Antibody Fv variants against a RelE/ParE family toxin

The target was a type II toxin-antitoxin system RelE/ParE family toxin from Pseudomonadota.

Target sequence: MNLKPTKQALKAISKLDAKQYRQVVSAILALLSNPEPHDSQKLRGAPRGERRLDVGEYRVIYSFDDNSVEVLVVGKRNDGDVYSAWERSK

Starting Fv, with heavy (HC) and light (LC) chains each numbered sequentially: VH: EVQLVQSGAEVKKPGESLKISCKGSGYTFTDYWIGWVRQMPGKGLEWMGIIYPDYSSTRYSPSFQGQVTISADKSITTAYLQWSSLKASDTAMYYCARTDEYINSDALDLWGQGTLVTVSS VL: DIVMTQTPLSSPVTLGQPASISCRSSQSLDKYEAIPSLSWLQQRPGQPPRLLIYELSKRFSGVPDRFSGSGAGTDFTLKISRVEAEDVGVYYCMQTLFTPFTFGGGTKVEIK

Computed backbone of the complex, before any changes:
């Protein structure tokens, strides 16, 4: 399986401190083995079946198919900016 | 046993400082948000704010921004709520509560017993 | 901020009869999330709150099946199918979609 982060996702990840970086990147890499972990959920109005996964104070919006996991948005959970960025990426 | 244990009741005068504590035990403290909730006498619940244990991220309700400080010391698995100058209107019960990372909705699944703070002249 | 409005303020109920508590949010809780980030708390007299229902309709561990949650959009309901004496207390809805997290004003359930 291939990992395909967007520019937004890479930029957000690059700003994380070392501990947050390890937590978020480890959770994203785990999606390559199991793209539907029990603590992820589908988003509403998600034409590609996009899901969210929360890791500490961060929220990851992603989609997947048989060959790849695409990481669309990384941002802070519960502040609304993640969903605004996702709407812009549709 | 998984629990949040808060510091004891406080009786204070206006203008005094106060720091109350919430100690988590029986679970991995750094995996959860700790929130603080105020309940004024005979009133409902008010969310004051939360802290993630890395101490780099706090969020306050606008009503409490600048009025209190939320902090934590992860080495002793303890969160704090503090006032630099108490007012009579700060008289209330204060709860800490945690969000469970396994509940992917940030629901408050564990609550402390409460700390009664009385501020009177 | 998302305002949560609960009705009724007080619900006196005969033992064994149902109770229904309404919660309305000022904006949709399911625009982005397939399962709304809505929970229900119970506060018995003299006790801290405890979680009853999370993710709209999921009962927390140890919560009897007489409690059920439902709703969509901006309208949510907690039902107690047969009220028991231990159900006396104040019930709060809470949204955790966006900070600041907010509670409803509370509904007092009591036995008449």
């Amino acid at each position: 399986m291939n990992l395909k982060p967007t520019k937004q996702a890479l930029k957000a990840i690059s700003k994380l401190d070392a501990k947050q970086y390890r937590q978020v990147v480890s959770a994203i890499l785990a999606l390559l083995s199991n793209p539907e972990p029990h603590d992820s959920q589908k988003l509403r109005g998600a034409p590609r079946g996009e899901r969210r996964l929360d890791v500490g104070e961060y929220r990851v919006i992603y989609s997947f198919d048989d060959n790849s996991v695409e990481v669309l948005v990384v941002g802070k959970r519960n502040d609304g900016d993640v969903y605004s960025a996702w709407e812009r990426s549709k | 046993e998984v629990q949040l244990v808060q510091s004891g009741a406080e009786v204070k005068k206006p203008g005094e400082s106060l720091k109350i504590s919430c100690k988590g035990s029986g679970y991995t403290f750094t995996d959860y948000w700790i929130g603080w909730v105020r309940q004024m006498p005979g009133k409902g619940l008010e969310w004051m704010g939360i802290i993630y244990p890395d101490y780099s991220s706090t969020r306050y309700s606008p009503s409490f921004q600048g009025q209190v400080t939320i902090s934590a010391d992860k080495s002793i698995t303890t969160a704090y709520l503090q006032w630099s100058s108490l007012k009579a209107s700060d008289t209330a019960m204060y709860y800490c509560a945690r969000t469970d990372e396994y509940i992917n909705s940030d629901a408050l699944d564990l609550w402390g017993q409460g700390t009664l703070v009385t501020v009177s002249s | 901020d998302i305002v949560m409005t609960q009705t009724p303020l007080s619900s006196p109920v005969t033992l064994g009869q149902p109770a229904s508590i309404s919660c309305r949010s000022s904006q949709s809780l399911d625009k982005y999330e397939a399962i709304p980030s809505l929970s229900w708390l119970q506060q018995r007299p003299g006790q801290p709150p405890r979680l009853l229902i999370y993710e709209l309709s999921k009962r927390f561990s140890g919560v009897p099946d007489r409690f059920s949650g439902s709703g969509a959009g901006t309208d949510f309901t907690l039902k107690i199918s047969r009220v028991e004496a231990e159900d006396v207390g104040v019930y709060y809805c809470m949204q955790t979609l966006f900070t600041p997290f907010t509670f409803g004003g509370g509904t007092k359930v009591e036995i008449k």

Every structure and outcome here came from computational prediction, and none was measured in an assay.

(1) The first candidate combined HC N104E + LC Y32R. In the starting template, the backbone of HC Asn104 hydrogen-bonded to target Arg52, while LC Tyr32 paired backbones with target Arg44 and lay against Tyr83, Trp86 and Glu87. Predicted affinity decreased sharply, and no reliable binding mode emerged. Losing the aromatic packing may have been costly, but the two mutations could not be judged separately.

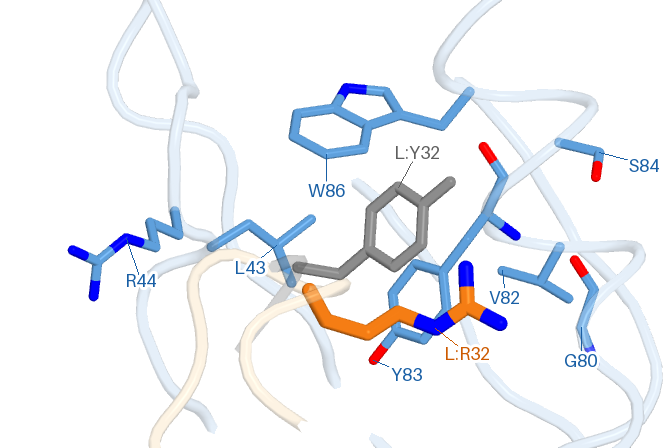
LC Y32R overlaid on the template's pose near target Arg44, Tyr83 and Trp86, with the old side chain gray, the new one orange and target residues blue. Each close-up shows one of several predicted models, with close polar atoms joined by dashes; only those that persist from model to model count as bonds in the text.

(2) LC T99P replaced a threonine that hydrogen-bonded to the backbone of target Asn78 through both its main chain and its hydroxyl. The mutation was predicted to be strongly deleterious, and the Fv's placement became uncertain. Proline has neither an amide hydrogen nor a hydroxyl, so it probably could not sustain that arrangement.

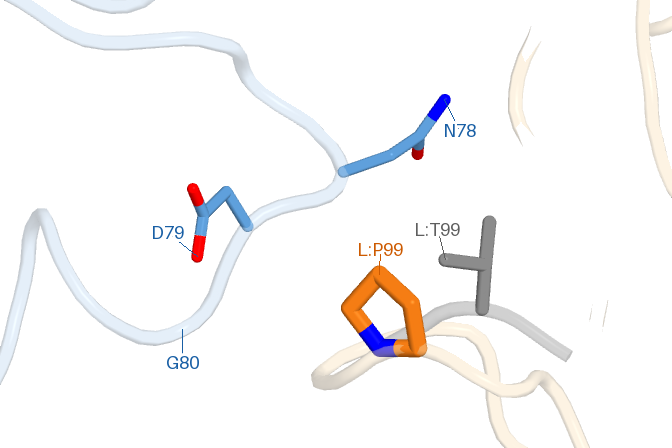
LC T99P beside target Asn78, Asp79 and Gly80.

(3) HC N104I + LC F98Y changed the asparagine whose backbone met target Arg52, along with a phenylalanine resting on target Asn78, Gly80 and Tyr83. Computed binding went down steeply, leaving no trustworthy model of the complex. A branched isoleucine might have distorted CDR-H3, or the added hydroxyl might have crowded a snug site.

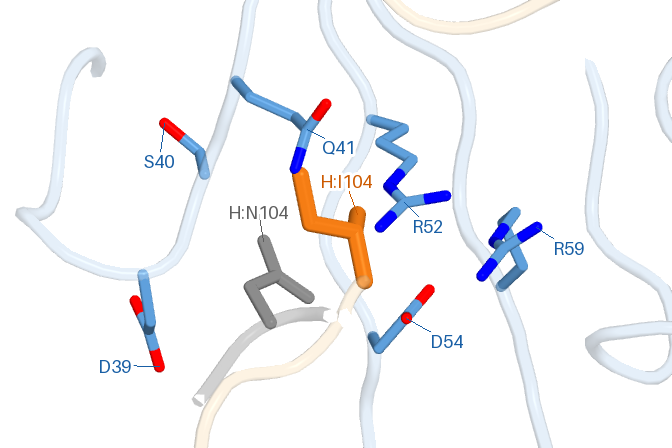
HC N104I overlaid on the template's pose near target Asp39, Gln41 and Arg52.

(4) LC D30Y altered a CDR-L1 aspartate that engaged target Arg44 through a salt bridge, packing and a backbone hydrogen bond. A large decrease in predicted affinity followed. The pose was too uncertain to interpret, though a bulky neutral ring would have forfeited the charge pairing.

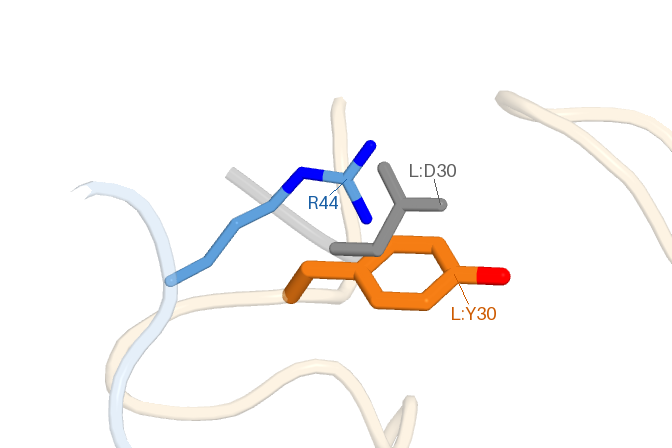
LC D30Y overlaid on the template's pose beside target Arg44.

(5) LC D30P replaced the same partner of target Arg44. It was predicted to be highly deleterious, again without a dependable pose. Proline and tyrosine both removed the negative charge, which suggested a preference for an acid here.

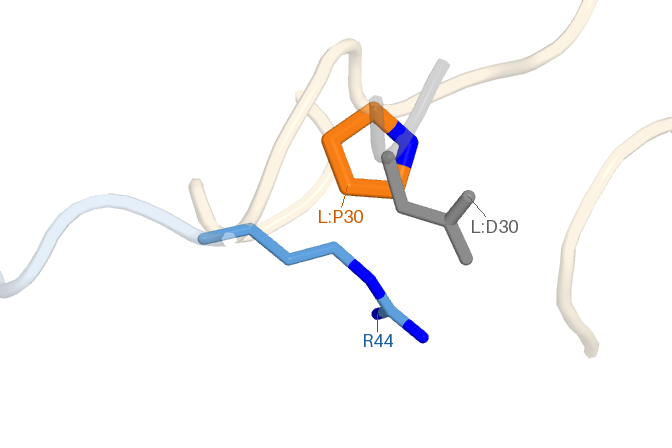
LC D30P overlaid on the template's pose beside target Arg44.

(6) LC T99L returned to the threonine that held the backbone of target Asn78. Computed binding went far down, and the Fv could not be placed reliably. Unlike proline, leucine kept the amide hydrogen, so the missing hydroxyl or the extra bulk was the likelier cause.

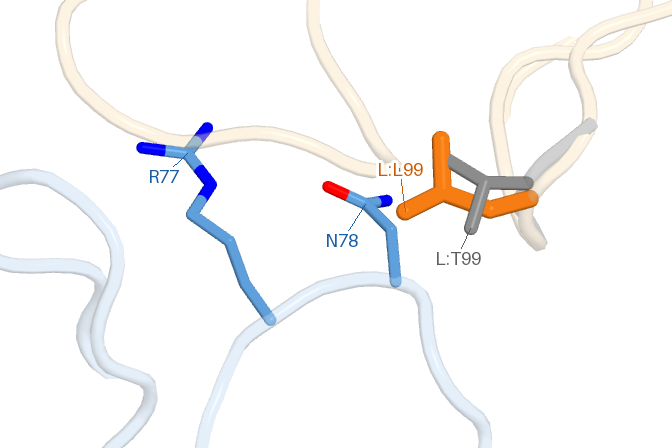
LC T99L overlaid on the template's pose near target Arg77 and Asn78.

(7) HC Y102H exchanged a CDR-H3 tyrosine that only grazed target His38. Predicted affinity increased, and this candidate became the template. The histidine merely brushed target Asp39, but HC Trp33 gained packing against target Arg77, as did HC Asp54 against target Lys19. The smaller ring perhaps let the heavy chain settle closer.

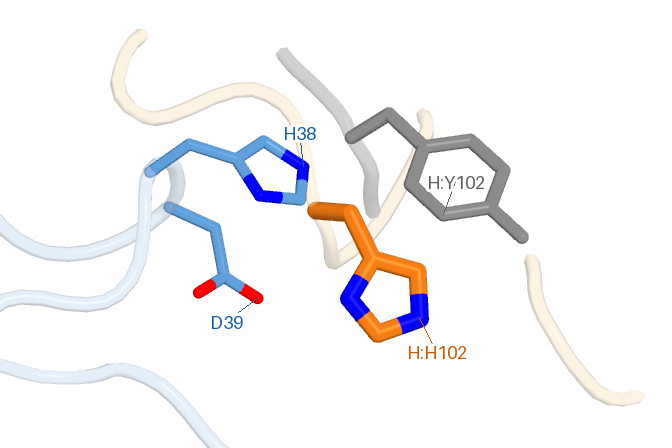
HC Y102H beside target His38 and Asp39.

(8) HC E101R reversed the charge of a CDR-H3 glutamate that hydrogen-bonded to the backbone of target Gly56. The mutation was predicted to be beneficial and was carried forward. The arginine found no lasting partner on the target, so direct contacts did not explain the gain.

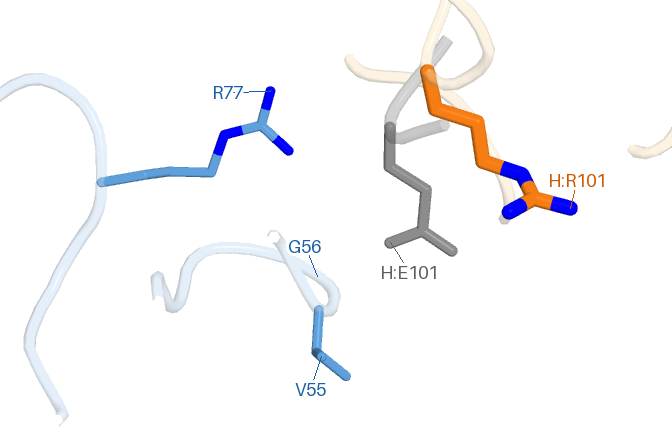
HC E101R near target Val55, Gly56 and Arg77.

(9) HC Y55S shortened a CDR-H2 tyrosine that leaned on target Lys19 and Gln20 and hydrogen-bonded to Gln23. Computed binding stayed about level, and the template was kept. The serine hydrogen-bonded to target Glu57, HC Tyr52 packed against that same glutamate, and HC Arg59 bonded to the backbone of target Asn78. These gains plausibly offset the lost tyrosine contacts.

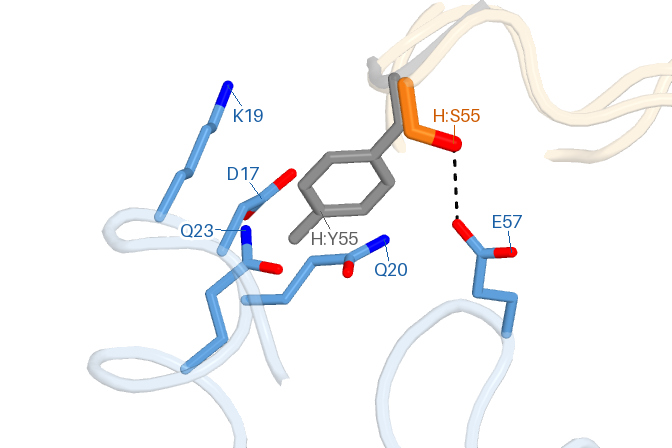
HC Y55S among target Lys19, Gln20, Gln23 and Glu57.

(10) LC T99G removed the side chain whose hydroxyl bonded to the backbone of target Asn78. Predicted affinity decreased. Glycine preserved the bond between the main chains, so the loss probably reflected the absent hydroxyl or a looser loop. Proline and leucine had lacked that hydroxyl too.

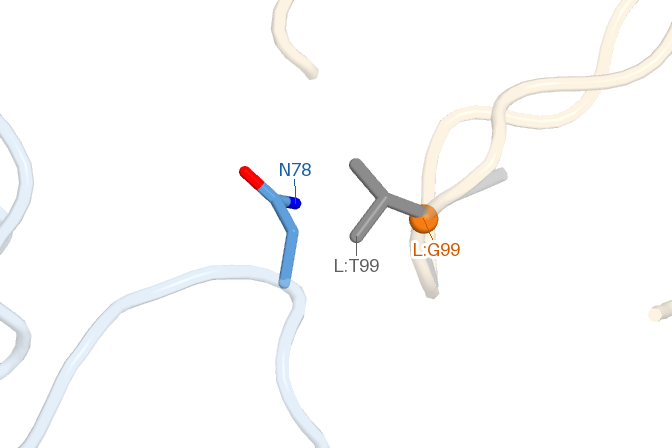
LC T99G beside target Asn78.

(11) HC R59S trimmed a CDR-H2 arginine that donated a hydrogen bond to the backbone of target Arg77. This was predicted to be deleterious. Serine, apparently too short to span the gap, made no persistent contact. New contacts from HC Trp33 to target Gly56 and from HC Asn104 to the backbone of target Asp39 did not make up for it.

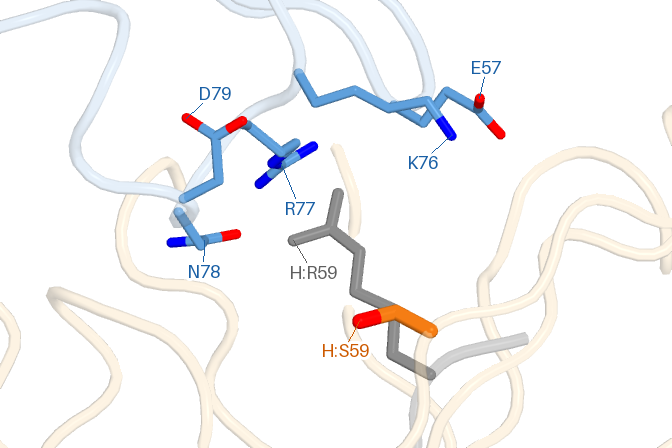
HC R59S near target Glu57, Arg77 and Asn78.

(12) HC I103S changed a CDR-H3 isoleucine that had no stable contact with the target. The mutation was predicted to be neutral, and the template stood. The backbones of HC Ser103 and HC Arg101 now hydrogen-bonded to target Arg77, HC Tyr52 shifted from target Gly56 to Glu57, and LC Glu33 packed against target Arg52. The extra contacts brought no clear net benefit.

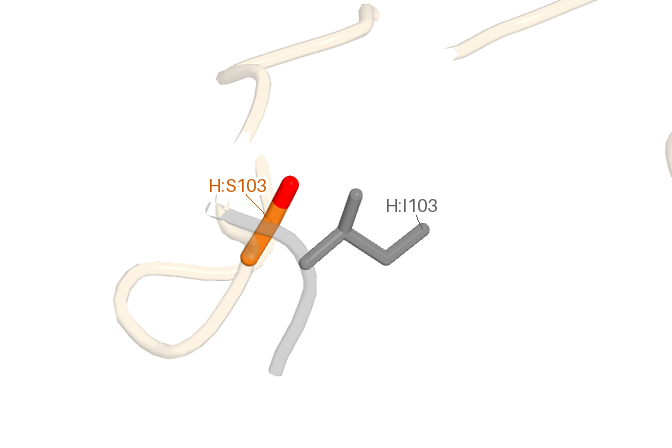
HC I103S, with no target residue close enough to be drawn.

(13) LC A34E replaced a CDR-L1 alanine in glancing contact with target Lys42 and Arg44. Predicted affinity hardly moved, and the mutation was not kept. The glutamate lay against target Arg44 without forming a salt bridge, which may be why the added charge earned little.

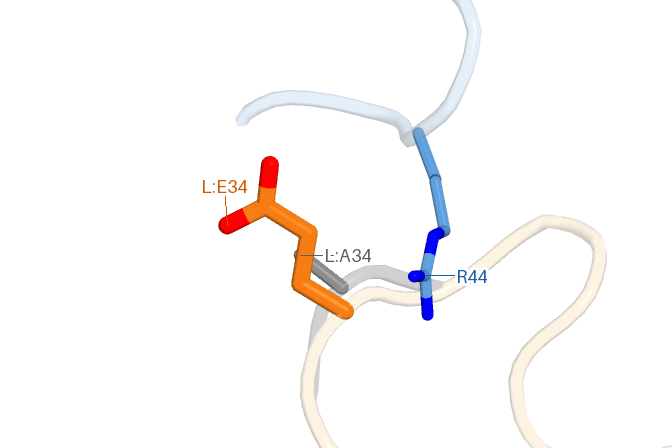
LC A34E beside target Arg44.

(14) HC Y52L + HC R59Q altered a tyrosine resting on target Gly56 and the arginine bonded to the backbone of target Arg77. Computed binding went down sharply. Leucine and glutamine nevertheless kept those respective contacts, while HC Tyr55 traded packing on target Lys19 for Gly56. The contacts did not account for so large a loss, and neither mutation could be singled out.

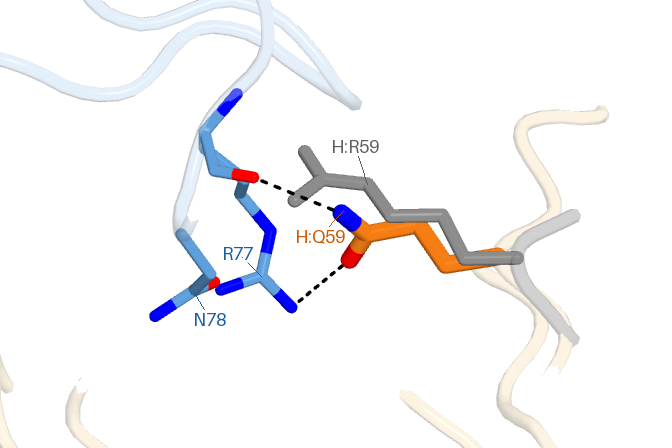
HC R59Q near target Arg77 and Asn78, with the template overlaid on the candidate's pose.

(15) LC D30P was now applied to the current template, where the aspartate made only a backbone hydrogen bond to target Arg44. The decrease in predicted affinity was large. Proline retained that bond, so the contacts offered no explanation. Lost electrostatic attraction would fit every substitution tried here, and proline may also have strained the loop.

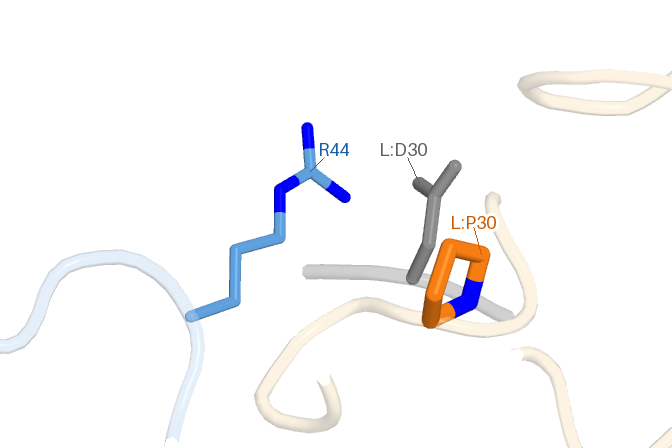
LC D30P beside target Arg44.

(16) LC E33N replaced a glutamate that formed salt bridges with target Arg52 and Arg59 and a hydrogen bond with target Tyr83. Computed binding went down. Asparagine managed only a hydrogen bond to target Arg52. Elsewhere, LC Phe98 gained packing on target Asp79, and HC Trp33 lost its packing on target Arg77. A shorter, neutral side chain presumably could not satisfy the paired arginines.

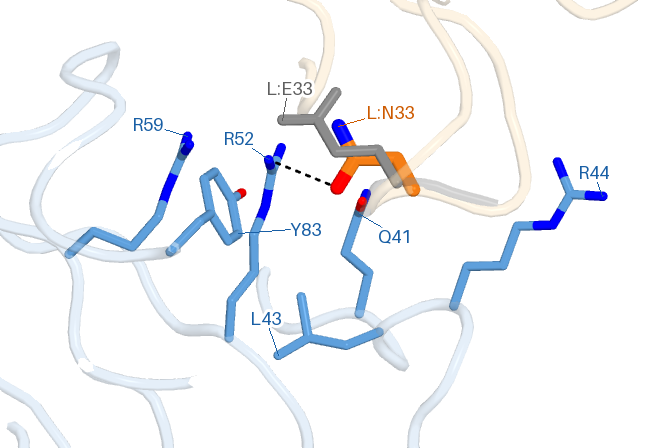
LC E33N near target Arg52, Arg59 and Tyr83.

(17) HC W33F + HC I103S changed a CDR-H1 tryptophan lying against target Glu57 and Arg77, plus the isoleucine that lacked a stable partner. The pair was predicted to be beneficial and entered the template. HC Phe33 packed against target Gly56 and Arg77, while HC Ser103 just skimmed that arginine. The backbone of HC Arg101 hydrogen-bonded to target Arg77, and the HC His102 side chain to target Asp39. HC Tyr52 moved from target Gly56 to Glu57, and HC Tyr55 stopped packing on target Lys19. Because I103S alone had been neutral, the smaller aromatic ring probably drove the gain, though it may have needed the serine.

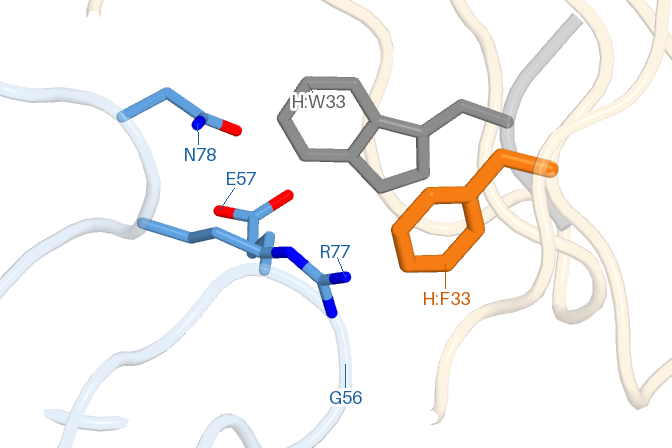
HC W33F among target Gly56, Glu57, Arg77 and Asn78.

Candidate 17 was the best overall. It carried HC W33F+E101R+Y102H+I103S with an unchanged light chain, its interface was modelled with confidence, and its predicted affinity was far above that of the start.

Final sequence: VH: EVQLVQSGAEVKKPGESLKISCKGSGYTFTDYFIGWVRQMPGKGLEWMGIIYPDYSSTRYSPSFQGQVTISADKSITTAYLQWSSLKASDTAMYYCARTDRHSNSDALDLWGQGTLVTVSS VL: DIVMTQTPLSSPVTLGQPASISCRSSQSLDKYEAIPSLSWLQQRPGQPPRLLIYELSKRFSGVPDRFSGSGAGTDFTLKISRVEAEDVGVYYCMQTLFTPFTFGGGTKVEIK

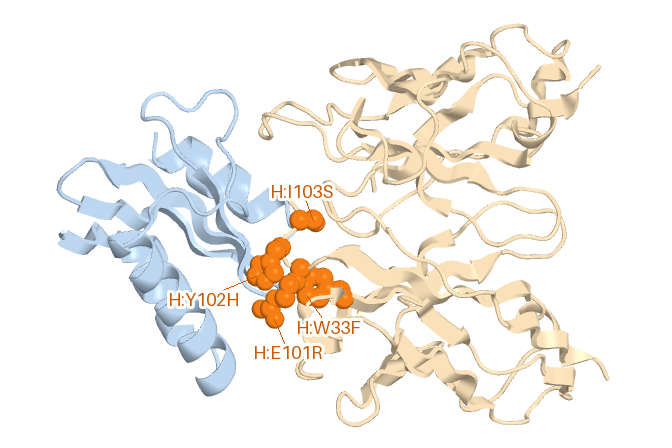
The whole final complex, with the target pale blue, the binder pale orange and side chains that differ from the start as orange spheres.

Taken together, the predictions favored a binder that surrounded target Arg77 and Asn78. Asn78 received hydrogen bonds from the backbones of LC Thr96, Leu97 and Thr99 and from the Thr99 hydroxyl, with LC Phe98 and Phe101 packed around it. Target Arg77 was served by an acid at HC 106, an arginine at HC 59 reaching its backbone, and an aromatic ring at HC 33, where phenylalanine did best in the company of HC Ser103. Histidine at HC 102 and arginine at HC 101 were also preferred, for less evident reasons.

In CDR-L1, the predictions favored acids facing the target's arginines: LC Asp30 for target Arg44, and LC Glu33 for target Arg52 and Arg59. Between them, LC Tyr32 supplied a ring against the target helix bearing Tyr83 and Trp86. HC 55 and LC 34 tolerated the substitutions tried. The changes to avoid were removing those acids, replacing LC Thr99 and shortening HC Arg59. HC Tyr52, HC Asn104, LC Tyr32 and LC Phe98 also seemed safest left alone, although they were changed only in double mutants.